# A nanobody against a Streptacidiphilus helical bundle

The surface we are looking at is a helical face with a greasy middle and a charged rim, next to an acidic, proline-rich loop. It belongs to a three-helix bundle dimerization domain-containing protein from Streptacidiphilus.

Here is the target: MPDESPHAAALDIPPDAPPEESPGEPPDEPPDESPDDGAVRDVTVRLETAYRDRCSPEQVSAAVSAAFEKFKDSRIRDFVPVLAERSARVALDGQARAGQRP

And here is our starting nanobody: QVQLQESGGGSVQAGGSLTLSCAASGYTSSIRLIGWFRQAPGKENEGVAAIRIRSGRITYADSVKGRFTISRDNAKDTVYLRMNSLKPEDTAIYYCASGARDPETGMYNYYWGQGTQVTVSS

Folding the sequences together gives this model.
């Protein structure tokens, strides 16, 4: 029974090798912080959805941009999207509370 | 949906060692990135170490390279952070966090644990 390695290429499945043209099969790395990077786009879309009843799209875009700018000099790029989304959510939560008060 | 639970935090003297554990549950097959982050009082949250599940690539912050080791137990959906040669500057709340792929949109959602305190005294 040659099942000594469950690494099936560590979830790196050969049938995935065909062009992952669908948006759901990007490389297994977070995108860079460059303007063409998918991470900024993905975080923006997700937060526009999550905050659509509480914040304007312009507020979301600004919070995401500010968050990625905060981490622009990070040497470890893998961490940037994770940190930026958390930072943007904190900022948007604060804006939503301020907007609720007359 | 993914849930993360950290354990293993505590207090040690400088030069000591601790091992943190992060148990993942829920839709764990969707996880593509998992790692450790920390936040010291008055400081920004920062990445410590991460594993990219598909490629197996491991990344460390410069400040912990050579002292910390991240590893994963595939059979248990558990990630570890072995911390050696601890310094007072390592004092922080340590969080497990993951990036999981949404099968409908292909975008990544990020999940965070509640954190575990690590305190390193002189």
């Amino acid at each position: 029974m040659p099942d000594e390695s469950p690494h099936a290429a560590a979830l790196d499945i050969p049938p995935d090798a065909p062009p992952e043209e669908s948006p759901g099969e990007p490389p297994d790395e977070p995108p860079d912080e460059s303007p063409d990077d998918g991470a900024v786009r993905d975080v923006t879309v997700r937060l526009e959805t999550a905050y659509r009843d509480r914040c304007s799209p312009e507020q979301v875009s600004a919070a995401v941009s500010a968050a990625f700018e905060k981490f622009k000099d990070s040497r470890i790029r893998d961490f940037v999207p994770v940190l930026a989304e958390r930072s943007a959510r904190v900022a948007l939560d604060g804006q939503a509370r301020a907007g609720q008060r007359p | 949906q993914v849930q993360l639970q950290e354990s293993g935090g505590g207090s040690v003297q400088a030069g000591g060692s601790l091992t943190l554990s992060c148990a993942a549950s829920g839709y764990t097959s969707s996880i593509r990135l998992i790692g450790w982050f920390r936040q010291a009082p008055g400081k920004e949250n920062e990445g410590v170490a991460a594993i990219r599940i598909r490629s197996g690539r491991i990344t460390y912050a410069d400040s912990v390279k050579g002292r910390f080791t991240i590893s994963r137990d595939n059979a248990k959906d558990t990630v570890y952070l072995r911390m050696n040669s601890l310094k007072p500057e390592d004092t922080a709340i340590y969080y497990c966090a993951s990036g999981a792929r949404d099968p409908e949109t292909g975008m990544y959602n990020y999940y965070w644990g509640q954190g575990t305190q690590v305190t390193v005294s002189s």

Numbering is sequential along each chain, with no antibody scheme. Every structure and outcome you will meet is a computer prediction, and none comes from an experiment.

At the outset, the binder's framework covers target Phe79, Val82 and Leu83, CDR1 and CDR2 reach the loop around Asp28, and CDR3 lies near Asp42 and Arg46. We compare each trial with the best design so far, the reference.

## 1. p.Ala50Thr + p.Arg57Ser

The predicted effect is negative. In CDR2, Thr50 keeps alanine's contact with target Phe79 and adds Ile76, but Ser57 gives up the salt bridge to target Glu29, and the binder moves. Losing a charge suited to the acidic loop may be the cost, though we cannot separate the swaps.

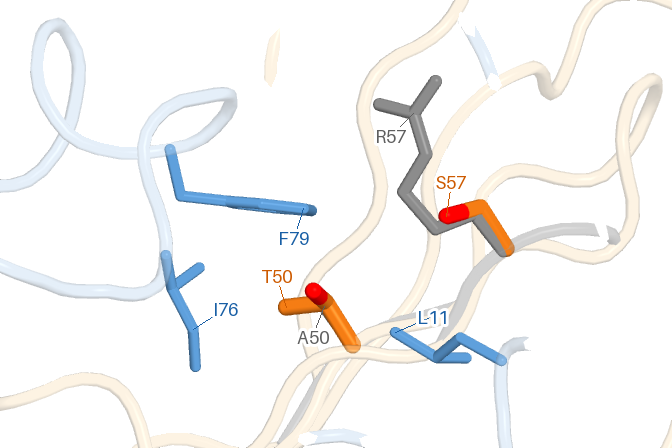
Here is p.Ala50Thr + p.Arg57Ser near target Ile76 and Phe79, with the old binder overlaid on the new pose, old side chains gray, new ones orange and target residues blue. Here and below, any dashes link polar atoms that lie close in one sampled model; the text follows the consensus of the predictions, so the two can differ.

## 2. p.Met107Arg

This swap has a negative predicted effect. Met107, in CDR3, rests against target Asp42 and Val45. Arginine loses both contacts and sits close to target Arg46, so repulsion between like charges is a plausible explanation.

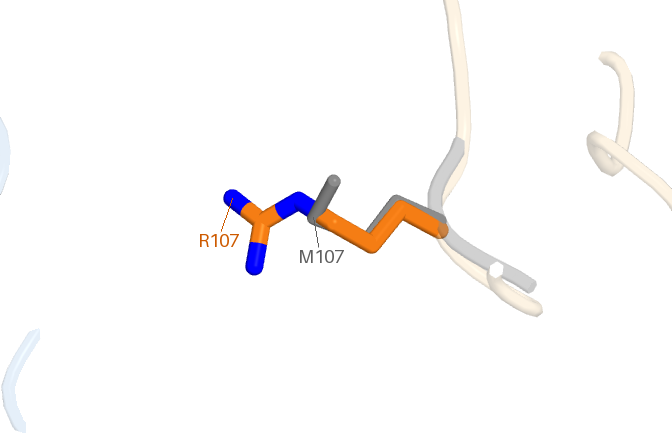
This overlay shows p.Met107Arg, with no target residue near enough to draw.

## 3. p.Arg54Lys + p.Asn109Ser

For this pair the predicted effect is positive, and we have a new reference. In CDR2, Lys54 only grazes target Asp28, where arginine had firmer contact. In CDR3, Ser109 skims target Arg46 much as asparagine did, while binder Tyr110 now leans against that arginine. A smaller neighbor may give the tyrosine room, but neither swap is tested alone.

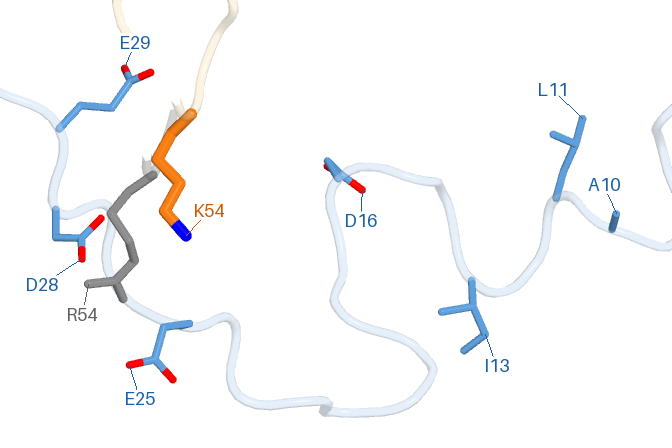
We see p.Arg54Lys with target residues including Glu25, Asp28 and Glu29.

## 4. p.Gly35Lys + p.Arg57Ser

The predicted effect is strongly negative, and the binder can no longer be placed reliably. In the reference, Gly35 of CDR1 lies just off target Phe79, and Arg57 pairs with target Asp32. We can suspect a long, charged side chain crowding a greasy patch, a lost salt bridge, or both.

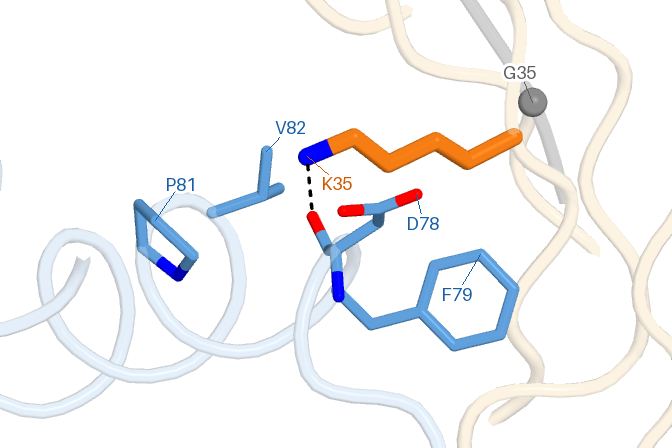
The swap p.Gly35Lys appears beside target Asp78, Phe79, Pro81 and Val82.

## 5. p.Arg32Ser + p.Tyr108Leu

Here the predicted effect is neutral, so the reference stays. Ser32 in CDR1 drops arginine's salt bridge to target Asp28. Leu108 in CDR3 gives up tyrosine's contact with target Pro30 and its hydrogen bonds involving Asp28 and Arg46. Binder Met107 trades target Asp42 for Arg46. With so much lost at no net cost, these particular loop contacts look dispensable.

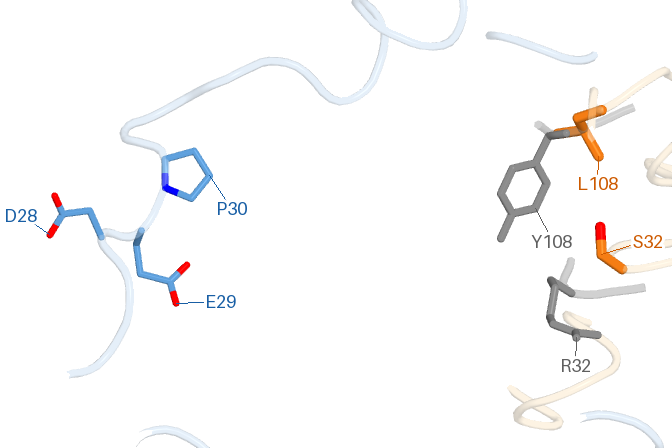
Target Asp28, Glu29 and Pro30 accompany p.Arg32Ser + p.Tyr108Leu.

## 6. p.Ala50Tyr + p.Tyr110Val

We get a large negative predicted effect, with no trustworthy model of the complex. Ala50 sits against target Phe79, where tyrosine may be too bulky. Tyr110 spans target Arg46, Pro81 and Val82, which valine is probably too short to cover. Either swap could be responsible.

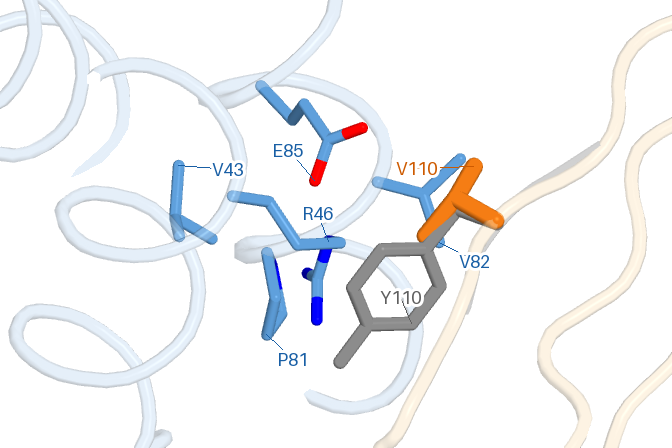
Laid onto the earlier pose, p.Tyr110Val is shown with target Val43, Arg46, Pro81, Val82 and Glu85.

## 7. p.Leu33Ile

The predicted effect comes out negative. This CDR1 position touches target Asp78 and Phe79 with either side chain, yet the binder adopts a different pose. Isoleucine branches closer to the backbone, which might matter, but the contacts themselves do not explain the result.

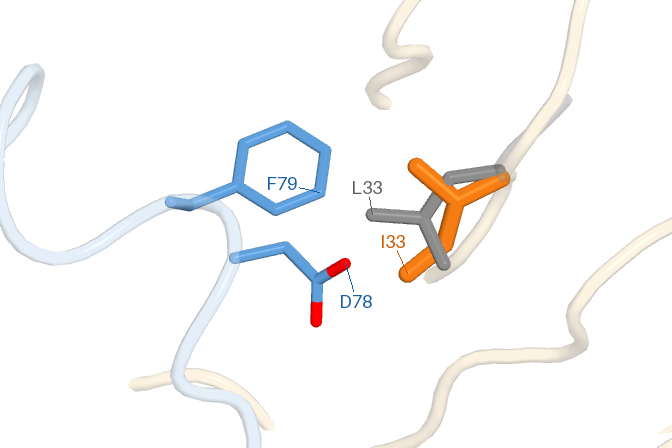
This overlay places p.Leu33Ile beside target Asp78 and Phe79.

## 8. p.Leu33Ala + p.Tyr108Trp

Together these have a strongly negative predicted effect. Ala33 still reaches target Asp78 and Phe79, though with less surface to offer. Trp108 loses tyrosine's hold on target Asp28, Pro30 and Arg46 and lies against Pro35 as the binder repositions. Trial 5 tolerates similar losses, so I would suspect tryptophan's bulk or alanine's small size.

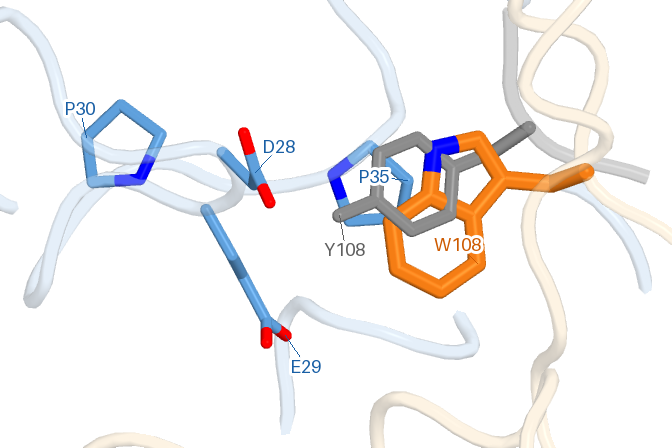
We see p.Tyr108Trp among target Asp28, Glu29, Pro30 and Pro35.

## 9. p.Ile58Ala

The predicted effect is negative, and by a wide margin. Neither side chain at this CDR2 position makes lasting contact with the target. Even so, binder Asn45 leaves target Leu83, and binder Tyr110 leaves Arg46. Perhaps isoleucine supports the nanobody's own structure, so that trimming it is felt elsewhere.

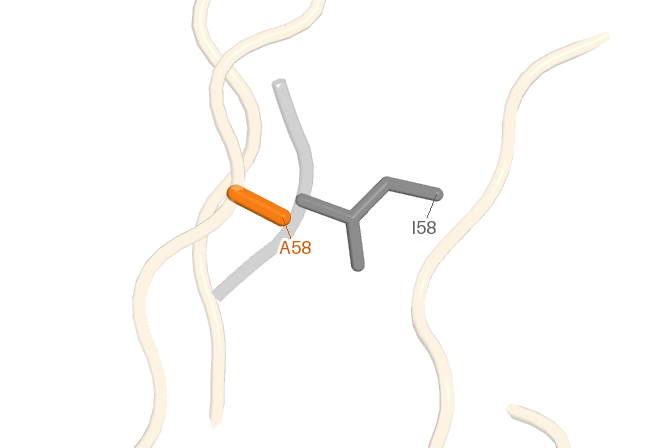
The swap p.Ile58Ala is shown, with no target residue within drawing range.

## 10. p.Arg52Ile

Negative is the predicted effect here. Arg52, in CDR2, touches target Pro31 and forms salt bridges with Asp32 and Asp78. Isoleucine merely brushes Asp78 and has no charge to offer it. Because this swap comes alone, it is good evidence that this acidic spot prefers a long, basic partner.

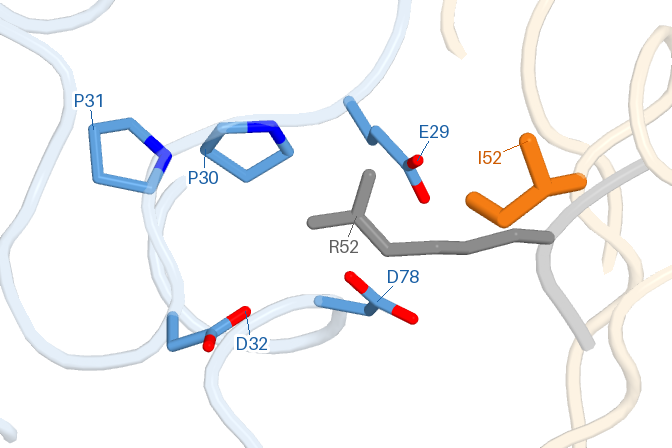
Around p.Arg52Ile are target Glu29, Pro30, Pro31, Asp32 and Asp78.

## 11. p.Gly35Arg + p.Gly56Leu

This combination yields a negative predicted effect. Arg35 reaches further than glycine, touching target Phe79 and Val82 and hydrogen bonding to the Asp78 backbone. Position 56, in CDR2, stays off the target. But the binder shifts, its Arg52 losing target Asp32 and its Met107 losing Asp42. Arginine may act as a wedge, or CDR2 may miss a flexible glycine.

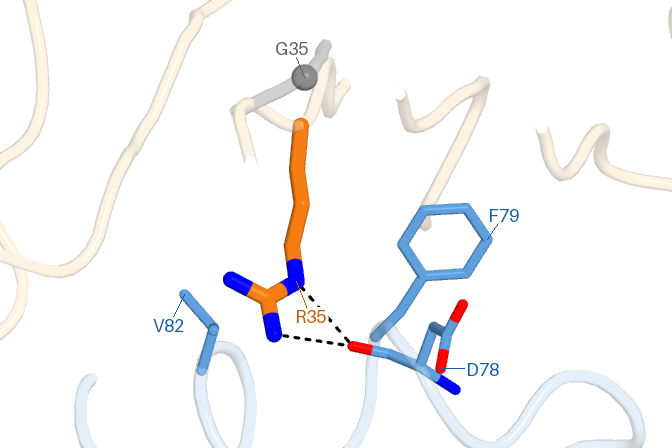
The overlay shows p.Gly35Arg by target Asp78, Phe79 and Val82.

## 12. p.Lys54Arg + p.Tyr108Trp

The predicted effect is heavily negative. The restored Arg54 finds no stable partner, where lysine grazed target Asp28. Trp108 loses tyrosine's hydrogen bonds and only skims target Asp42 and Arg46, and the binder is displaced. Tryptophan is common to this setback and trial 8, which points toward it without isolating it.

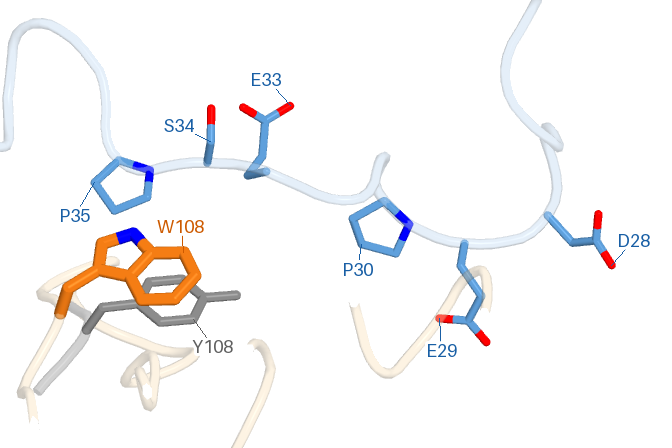
Here p.Tyr108Trp is drawn with the target loop, including Asp28, Pro30 and Pro35.

## 13. p.Leu33Met

The predicted effect is essentially nil, and we keep the reference. Methionine leaves leucine's partners, target Asp78 and Phe79, and makes only glancing contact with Val82. Binder Tyr110 also lets go of target Arg46. The contacts do not tell us why this is tolerated when isoleucine is not.

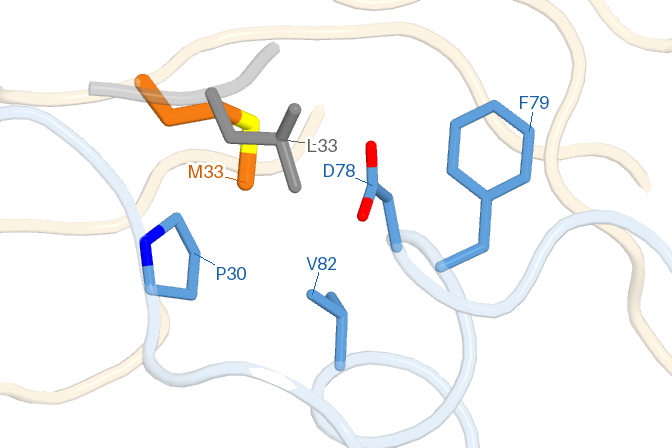
Target Pro30, Asp78, Phe79 and Val82 surround p.Leu33Met.

## 14. p.Ser55Arg + p.Met107Lys

This trial has a large negative predicted effect. In CDR2, Ser55 hydrogen bonds to target Glu29, which Arg55 hardly reaches despite its opposite charge. Lys107 abandons methionine's contact with target Asp42, and the binder moves. That echoes trial 2 and fits a dislike of positive charge near target Arg46, although Arg55 may share the blame.

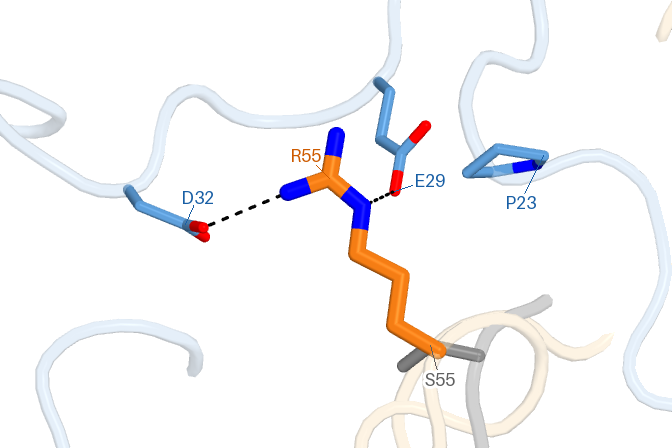
We see p.Ser55Arg with target Pro23, Glu29 and Asp32.

## 15. p.Ser55Thr + p.Tyr108Ser

The predicted effect is positive, and this pair joins the reference. Thr55 drops the hydrogen bond to target Glu29. Ser108 leaves the target loop and settles against Asp42 with a backbone hydrogen bond, while binder Ser109 gains a hydrogen bond to target Arg46. A small residue may let CDR3 lie closer to the helix, though the swaps share the credit.

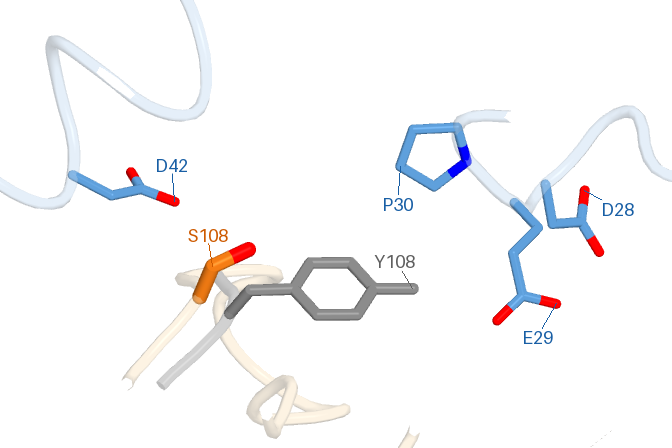
The swap p.Tyr108Ser appears with target Asp28, Glu29, Pro30 and Asp42.

## 16. p.Leu33Phe

This swap brings a positive predicted effect, and we carry it forward. In the current reference, Leu33 touches only target Asp78; phenylalanine adds Phe79 and Val82. As the binder resettles, framework residues Phe37 and Tyr95 engage target Arg86, and Glu44 meets target Phe71, although binder Arg57 loses target Asp78 and CDR3 sheds some contact. The broad ring probably covers the hydrophobic patch better.

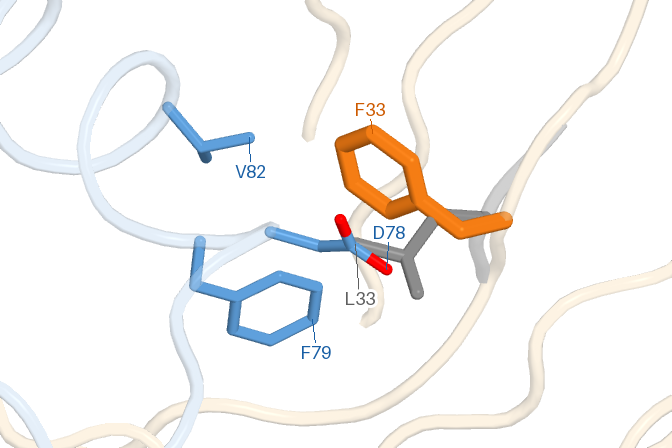
This overlay shows p.Leu33Phe against target Asp78, Phe79 and Val82.

## What this target wants

The best design carries p.Leu33Phe + p.Arg54Lys + p.Ser55Thr + p.Tyr108Ser + p.Asn109Ser. It is predicted to be far better than the start, with a confidently modelled interface.

Here is its sequence: QVQLQESGGGSVQAGGSLTLSCAASGYTSSIRFIGWFRQAPGKENEGVAAIRIKTGRITYADSVKGRFTISRDNAKDTVYLRMNSLKPEDTAIYYCASGARDPETGMSSYYWGQGTQVTVSS

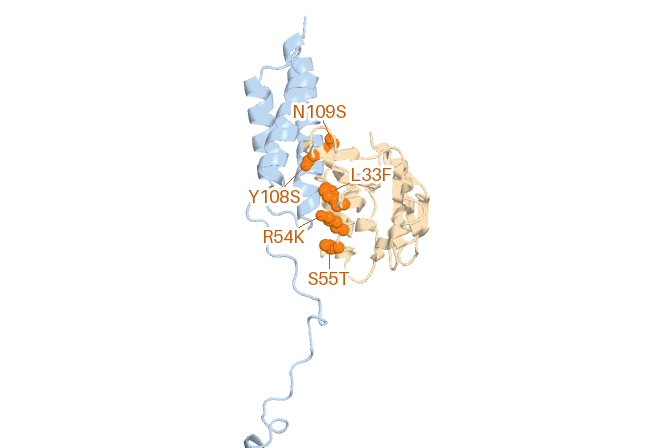
The final complex has the target in pale blue, the binder in pale orange and the changed side chains as orange spheres.

The predictions favor aromatic cover for the patch around target Phe79, Pro81, Val82 and Leu83, supplied by binder Phe33, Phe37 and Tyr110. Tyr95 and Trp112 continue that cover over target Arg86. Binder positions 35 and 50 seem best left small, though they change only alongside other swaps.

Around the rim, the model pairs opposite charges: binder Arg52 with target Asp78, Arg57 with Glu29, Glu44 with Lys70, and Asp62 with Arg75. Of these binder residues, only Arg52 is tested alone. Near target Asp42 and Arg46, the predictions favor an uncharged CDR3, with methionine at 107 and small, polar residues at 108 and 109.

They argue against positive charge at binder position 107, isoleucine at 33 and, less directly, tryptophan at 108. They also favor keeping Ile58, which matters in the model without any lasting contact with the target.